Target, the bifunctional adenosylcobinamide kinase/adenosylcobinamide-phosphate guanylyltransferase of an unclassified Lysinibacillus (possibly a single domain): MHVFIGGAYNGKTAYVTQLLEEQEVAVMNGVIPEVAPACDALIIKNLEHWLIKQNLEEDEVIVKNILTNLKILEEGCQLYIIVTDMGRGVVPMEKQTRLLRDTCGRLYQALFAEAKQVDRIWYGIAERIK

Starting antibody Fv: VH: QVQLQHSGGGLEQPGGSLRISCAASGFPVLLENMSWVRQAPGKGLQWVSTIIDLSGTTHYADSVRGRFTVSRDTSKNMVYLQMNSLRVEDTALYYCVKMNDETAFWGQGTLVTVSS VL: DIQMTQSPATLSVSPGETVTLSCRASQSINNFIAWYRHKAGQAPMILVSGLVGRISGAPARFSGSGYGTEFTLTITSLQSEDFAVYYCLQQYSDRFTFGQGTKVEVK

Computed backbone of the complex, before any changes:
């Protein structure tokens, strides 16, 4: 599993897509499939869109289930996860925003622990951080 | 289906205040960079402000800094532009834009007129 | 702020022609550029970006090129809907700037 992280307007998806341009790639946007599609590589982006639909008060269970599903998917294809850097920005004012930020933080730590490789993307440039 | 529905435009006097709104559907505004772009009569496009995805960090063009405030209500999936100390040069068609590094989706705009 | 300068200001052409529009940035923006077509009475439409190329839903006759400070939009076989104003936009900095526009009008 390879994880790519960066802020808004940093070219994360374009970078990963170009990296894989010679392969058969499936892209899942805000969706975690139950079964690996027929492809060489699977890109999962915008996990935050999937998370916002969940009961975020059960965030430890949600994060564990996500990692279990991703490990199963990885058995069927090369797995590429694109996540948005939450940064060290101002603390969110809204309860929903705080819950999502906290859940994303837990998820990202777990993703970084499981990933073979983690790259930070900044203006189309990759920096290996794991 | 991504949709952006505008409201709140109208006529104001110089020095007045107005809030314009953008109702988003098909995506959560919390997870997207949302921008305001305007076009004054007979002029080109001008970026006004952006509110950044999860962080809520805001950026402003120099011409509106300190007078305009971009904000959002993520529970209602709304984006707002609070316009204070209005000037005649703020007269424009204001667009709400879902704008990221891959593409952009524009609303149809709302007209703000500032005149005495 | 990064200034975006478009040329020409106005272009008079016939349908079916191929045209090239230019945009220059006051500093390097790598490939963080986008091109828009703005028809009177409609919202601007994104056509191409430096990161992705031609945007899904944009006609195949539009293509962009460039890196750094010099950028072009090429329109092959101009159609009637292409008589409009075209804008470039830089998204390299947190403070976006549009070019002043190029008006493409019928000869």
């Amino acid at each position: 599993m390879h994880v790519f992280i960066g802020g808004a307007y940093n070219g994360k998806t374009a970078y990963v897509t170009q990296l894989l341009e010679e392969q058969e790639v499936a892209v899942m946007n805000g969706v975690i499939p139950e079964v690996a599609p027929a492809c060489d590589a699977l890109i999962i982006k915008n996990l935050e869109h999937w998370l916002i639909k969940q009961n975020l008060e059960e965030d430890e269970v949600i994060v564990k289930n996500i990692l279990t599903n991703l490990k199963i998917l990885e058995e069927g294809c090369q797995l590429y996860i694109i996540v948005t850097d939450m940064g060290r920005g101002v603390v969110p004012m809204e309860k929903q925003t705080r819950l999502l930020r906290d859940t994303c933080g837990r998820l990202y730590q777990a993703l970084f622990a499981e990933a073979k490789q983690v790259d930070r993307i900044w203006y189309g440039i990759a920096e290996r951080i794991k | 289906q991504v949709q952006l529905q505008h409201s709140g435009g109208g006529l104001e006097q110089p020095g007045g205040s107005l809030r314009i709104s953008c109702a988003a559907s098909g995506f959560p505004v919390l997870l997207e960079n949302m921008s305001w772009v305007r076009q004054a009569p007979g002029k080109g496009l001008q970026w006004v402000s952006t509110i950044i995805d999860l962080s809520g960090t805001t950026h402003y063009a120099d011409s509106v800094r300190g007078r305009f405030t971009v904000s959002r209500d993520t529970s209602k999936n709304m984006v707002y532009l609070q316009m204070n100390s209005l000037r005649v040069e703020d007269t424009a068609l204001y667009y709400c834009v879902k704008m990221n590094d891959e593409t952009a989706f524009w609303g149809q705009g709302t007209l703000v007129t500032v005149s005495s | 702020d990064i200034q975006m300068t478009q040329s020409p200001a106005t272009l008079s052409v016939s349908p079916g022609e191929t045209v090239t529009l230019s945009c220059r940035a006051s500093q390097s923006i790598n490939n963080f550029i986008a091109w828009y077509r703005h028809k009177a009475g409609q919202a601007p439409m994104i056509l191409v970006s430096g990161l992705v190329g031609r945007i899904s839903g944009a006609p195949a006759r539009f293509s962009g090129s460039g890196y750094g400070t010099e950028f072009t939009l090429t329109i092959t076989s101009l159609q009637s809907e292409d008589f409009a104003v075209y804008y470039c936009l830089q998204q390299y900095s947190d403070r976006f700037t549009f070019g002043q526009g190029t008006k493409v009008e019928v000869k």

The site comprised a loop spanning A8 to G11, the strand residues K45 and W122, further loops bearing M86, E94 and Y123, and helical surfaces that included T13, E48, H49 and L100. Binder residues carry the prefix H: (heavy chain) or L: (light chain), and unprefixed residues belong to the target. Numbering is sequential along each chain and follows no antibody convention.

In the starting design, Y9 was contacted by all three heavy-chain CDRs and by CDR-L3. H:E102 formed a salt bridge with K45, while L:F32 and L:Y92 lay against Y123. All structures and binding changes described here were computed, and none was observed experimentally.

## Variant 1: H:P28→F

Under H:P28→F, predicted binding was essentially unaffected, and the mutation was not kept. The CDR-H1 proline had only grazed H49 and I52 of the target. Phenylalanine rested against I52, as now did H:L31, but this extra hydrophobic contact brought no evident benefit.

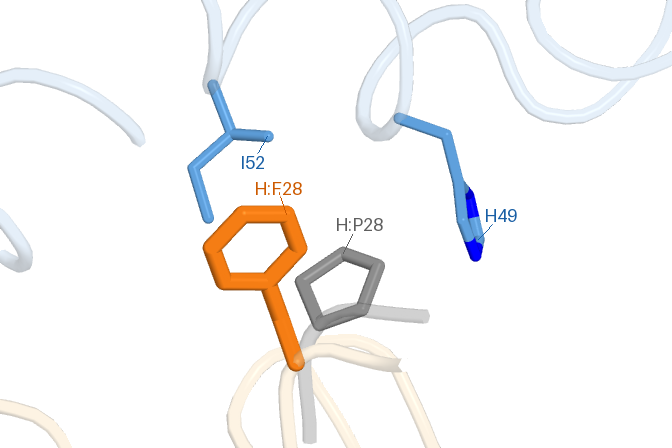
H:P28→F near target H49 and I52, with the old side chain in gray, the new one in orange and target residues in blue. Throughout, dashed lines are the polar contacts of just the one model drawn; the description keeps to bonds found in a majority of the models.

## Variant 2: H:L31→S

When H:L31→S was made, predicted binding went down, and the running best was unchanged. This CDR-H1 leucine had lain against the helical residues E48 and H49. The serine variant could not be docked reliably, so its contacts were unknown. A small hydroxyl side chain probably could not cover the surface that leucine had buried.

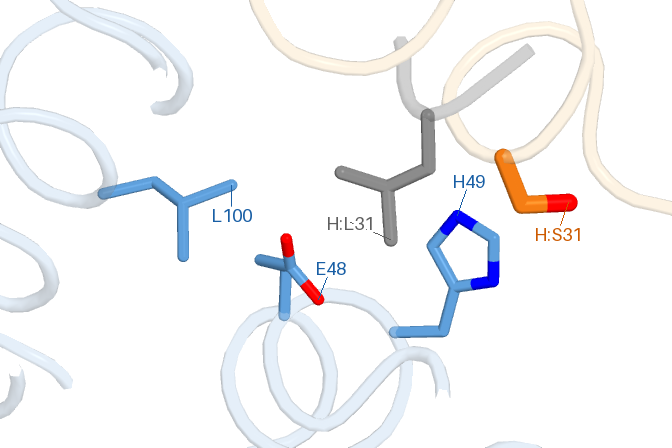
H:L31→S with target E48, H49 and L100.

## Variant 3: H:N33→P

Compared with the running best, H:N33→P was predicted to bind better, and it was carried forward. In CDR-H1, asparagine had both touched and hydrogen-bonded to Y9. Proline gave up the hydrogen bond but packed against A8 as well as Y9. Nearby, H:L31 reached target I52, H:E32 gained a hydrogen bond to H49, and H:L54 met T97. The rigid, nonpolar ring may have suited the A8–Y9 surface while holding the loop in a shape that helped its neighbours engage.

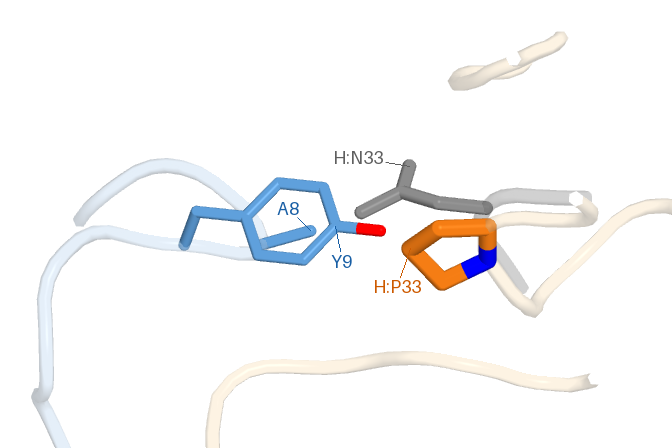
H:N33→P beside target A8 and Y9.

## Variant 4: H:N100→Y

The model output for H:N100→Y was severely impaired binding, and the mutation was discarded. The CDR-H3 asparagine had made only marginal contact with Y9, and no dependable pose emerged for tyrosine. So little contact did not explain so large a loss. The ring may have lacked room, or asparagine may have supported the loop between H:M99 and H:D101, both of which bonded to the target.

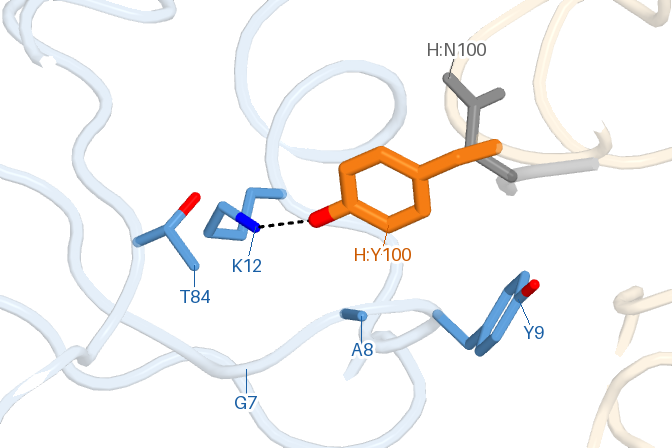
H:N100→Y with target G7, A8, Y9, K12 and T84.

## Variant 5: H:E102→Y

With H:E102→Y, binding was predicted to be far worse, and the running best stood. This CDR-H3 glutamate had lain against T13, hydrogen-bonded to it and paired with K45. The variant's placement was uncertain. Tyrosine is neutral and bulky, so it probably lost the charge pairing and fitted poorly into a spot suited to a flexible carboxylate.

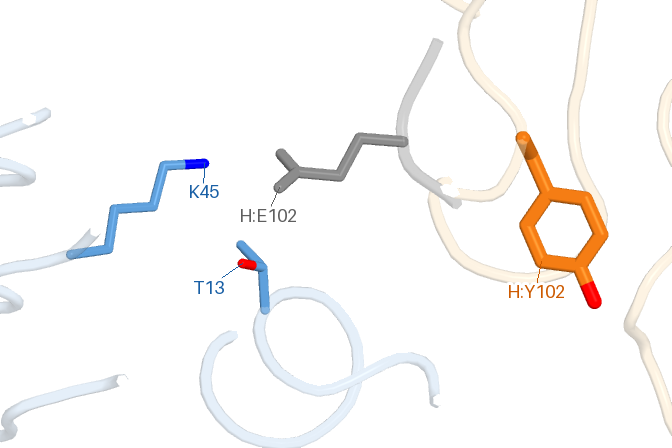
H:E102→Y near target T13 and K45, with the variant superimposed on the earlier design's pose.

## Variant 6: H:I52→A

Making H:I52→A sent predicted binding sharply down, so isoleucine was retained. From CDR-H2 it had packed against A8 and Y9, the same pair contacted by H:P33. The alanine variant yielded no trustworthy complex. Shortening the side chain to a methyl group presumably left a gap in the nonpolar surround of Y9.

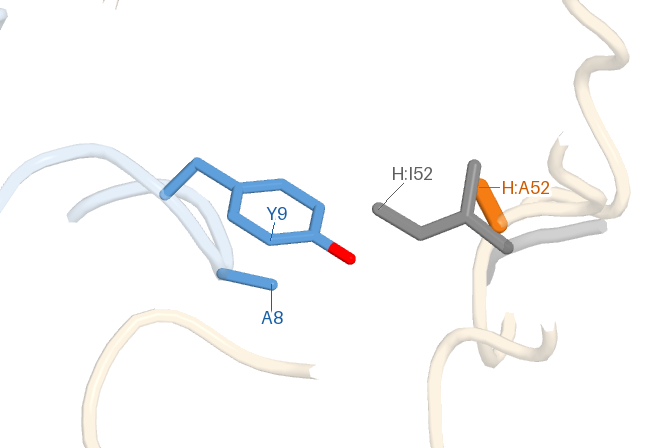
H:I52→A beside target A8 and Y9.

## Variant 7: H:D53→G

Against the running best, H:D53→G was computed to bind better, and it was adopted. The CDR-H2 aspartate had rested on G87, whereas glycine made no consistent target contact. H:L54 also lost its contacts with T97 and R101, and H:S55 its hydrogen bond to the V90 backbone. The contacts therefore did not account for the gain. Glycine may have relieved loop strain or avoided the cost of burying an unpaired charge.

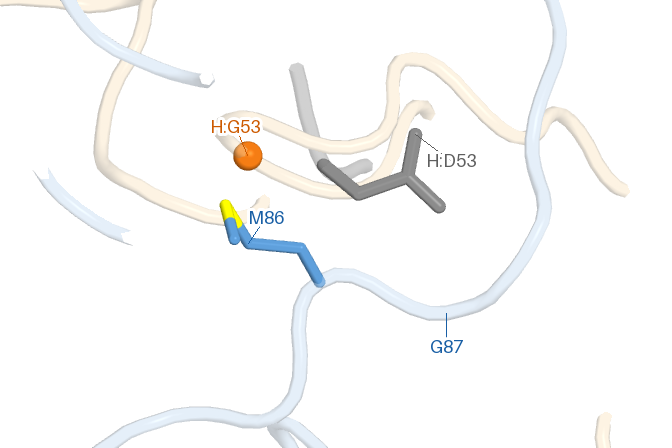
H:D53→G near target M86 and G87.

## Variant 8: L:Y92→D

For L:Y92→D, the model returned greatly weakened binding, and the mutation was dropped. The CDR-L3 tyrosine had packed against Y123, which aspartate scarcely reached. L:N30 also lost its hydrogen bond to the Y123 backbone, and a contact gained between H:P33 and A8 did not compensate. A short, charged side chain was evidently a poor substitute for a broad ring next to this aromatic residue.

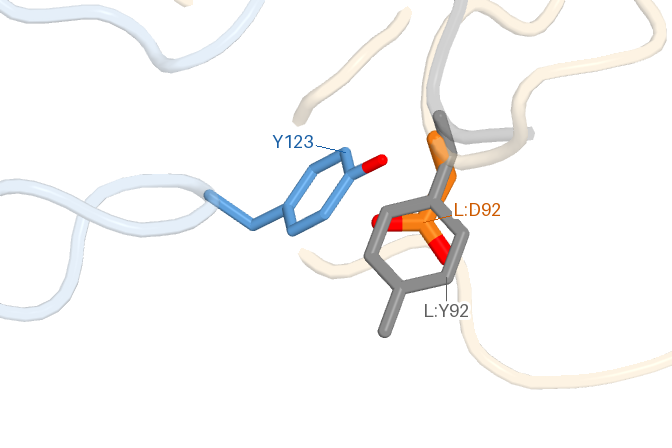
L:Y92→D beside target Y123.

## Variant 9: H:E32→S

Under H:E32→S, predicted binding was much worse, and glutamate stayed. This CDR-H1 residue had formed a hydrogen bond with H49, first seen in variant 3. The serine variant could not be positioned with confidence. Although serine can form hydrogen bonds, it lacks both the reach and the charge of glutamate, and either might have mattered.

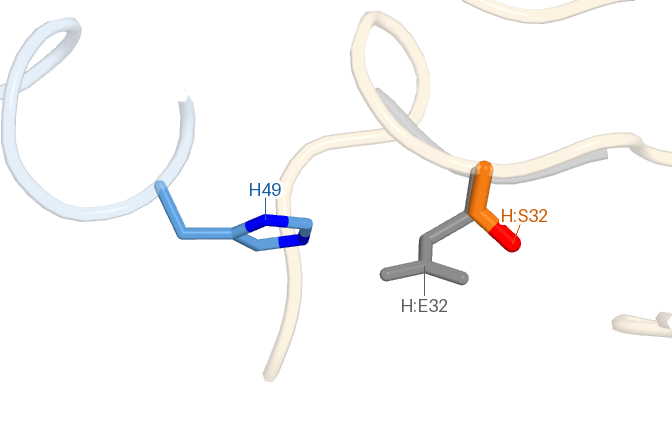
H:E32→S near target H49, with the variant superimposed on the earlier design's pose.

## Variant 10: L:S93→L

When L:S93→L was introduced, predicted binding went up, and this variant became the running best. The CDR-L3 serine had made no persistent contact with the target. Leucine packed against W122 and Y123, and its backbone hydrogen-bonded to Y123. Elsewhere, H:L54 regained contact with R101. The benefit probably came from covering an aromatic patch with a nonpolar side chain long enough to reach it.

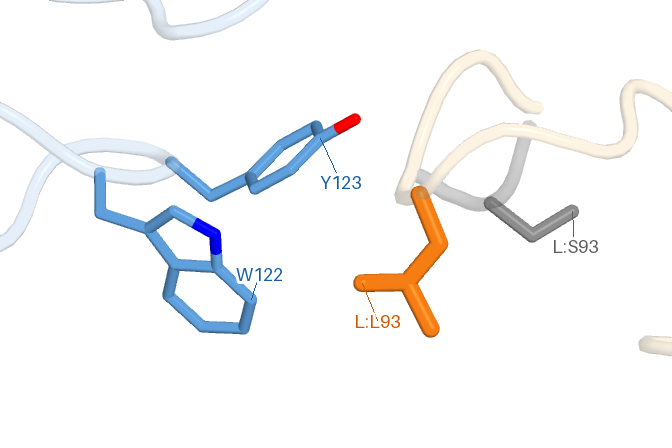
L:S93→L with target W122 and Y123.

## Variant 11: H:D101→V

Relative to the running best, H:D101→V was predicted to bind far worse and was set aside. The CDR-H3 aspartate had packed against Y9 and hydrogen-bonded to the G11 backbone, and valine preserved only the packing. H:E102 lost its bonds to T13 and K45, and L:L51 lost contact with A14, although H:T50 gained contact with Y9. A nonpolar side chain cannot satisfy backbone amides, and losing that anchor may have unsettled the neighbouring contacts.

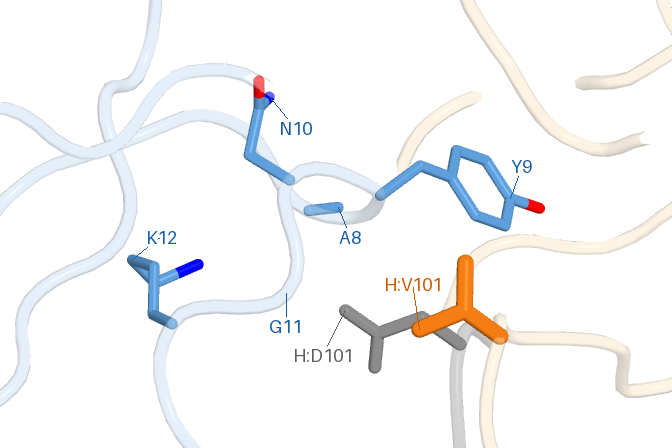
H:D101→V beside target A8, Y9, N10, G11 and K12.

## Variant 12: H:D101→N

The model output for H:D101→N was impaired binding, though less so than with valine, and aspartate was retained. Asparagine kept both the Y9 packing and the hydrogen bond to the G11 backbone, but H:E102 lost its hydrogen bond to T13. Together, the two substitutions suggested that hydrogen bonding provided part of this position's value and negative charge a further part. A carboxylate is generally a stronger partner for backbone NH groups than a neutral amide is.

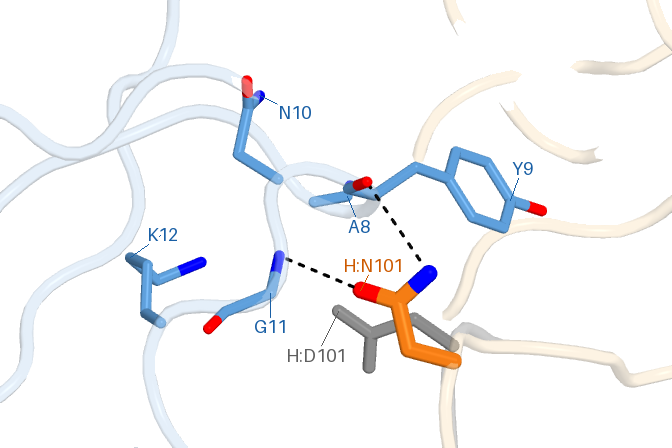
H:D101→N beside target A8, Y9, N10, G11 and K12.

## Variant 13: L:F96→H

With L:F96→H, predicted binding was about the same, and the running best was not replaced. Histidine packed against Y9 from CDR-L3 as phenylalanine had, and L:Q91 gained contact with the same residue. Either flat ring appeared adequate. H:E102 lost its bonds to T13 and K45 without a net penalty, which cautioned against attributing the results of variants 5, 11 and 12 to those bonds alone.

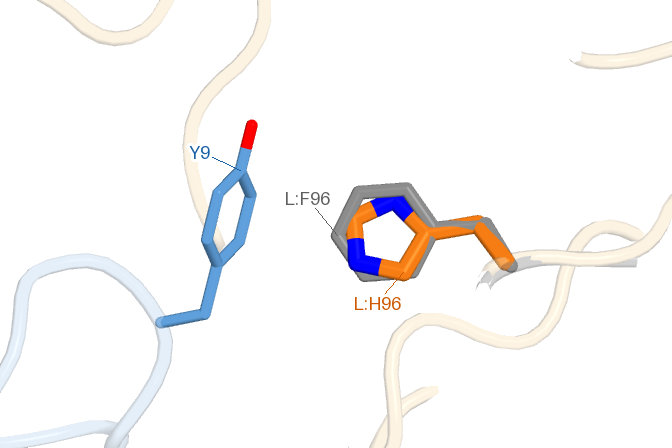
L:F96→H beside target Y9.

## Variant 14: H:E32→R

Making H:E32→R lowered predicted binding steeply, and the mutation was rejected. Glutamate had hydrogen-bonded to H49, whereas the arginine variant gave no reliable pose. Since both a short neutral residue and a long positive one fared badly, length alone did not seem sufficient. The position probably required an acidic hydrogen-bond acceptor within reach of the histidine.

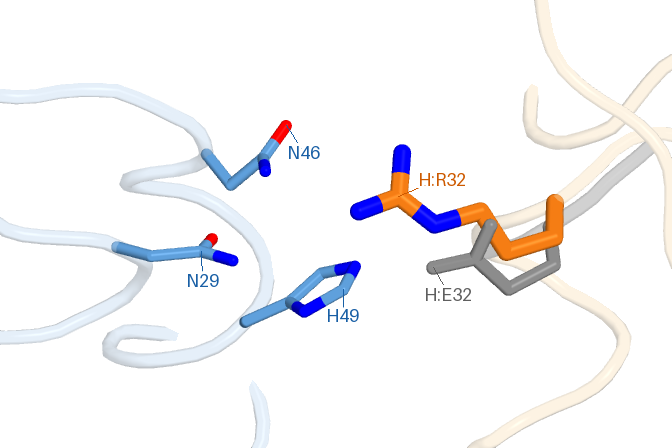
H:E32→R with target N29, N46 and H49.

## Final design and preferences of the site

The best design overall was variant 10, which combined H:N33→P, H:D53→G and L:S93→L. It was predicted to bind far better than the starting design, and its interface was modelled with confidence.

Final sequence: VH: QVQLQHSGGGLEQPGGSLRISCAASGFPVLLEPMSWVRQAPGKGLQWVSTIIGLSGTTHYADSVRGRFTVSRDTSKNMVYLQMNSLRVEDTALYYCVKMNDETAFWGQGTLVTVSS VL: DIQMTQSPATLSVSPGETVTLSCRASQSINNFIAWYRHKAGQAPMILVSGLVGRISGAPARFSGSGYGTEFTLTITSLQSEDFAVYYCLQQYLDRFTFGQGTKVEVK

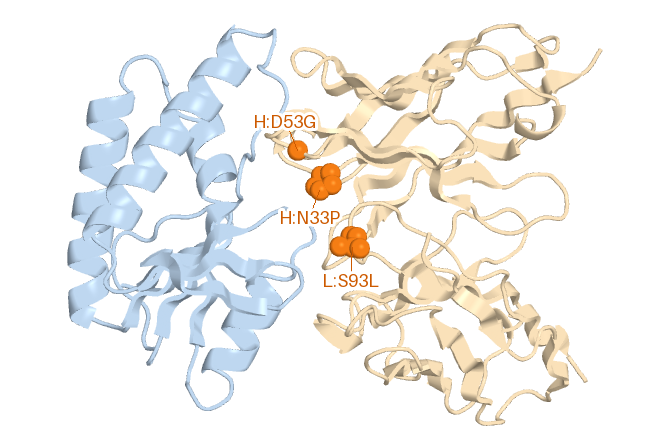
The final complex, with the target in pale blue, the binder in pale orange and side chains differing from the start as orange spheres.

The predictions favored a largely nonpolar surround for Y9, with proline at H:33, a bulky aliphatic residue at H:52 and a ring, either phenylalanine or histidine, at L:96. At W122 and Y123, they favored tyrosine at L:92 and leucine at L:93. Leucine was also preferred at H:31, against E48 and H49. H:L54, L:F32 and the backbone of H:M99 made further contacts but were not varied.

The polar parts of the site favored acidic partners: glutamate at H:32 for H49, aspartate at H:101 for the G11 backbone, and glutamate at H:102 for T13 and K45. This preference was local, since glycine was favored over aspartate at H:53. Extra bulk at H:28 offered no predicted advantage. The changes to avoid, according to the predictions, were shrinking H:L31 or H:I52, placing aspartate at L:92, putting tyrosine at H:100, and neutralizing or reversing the charge of the three acidic contacts.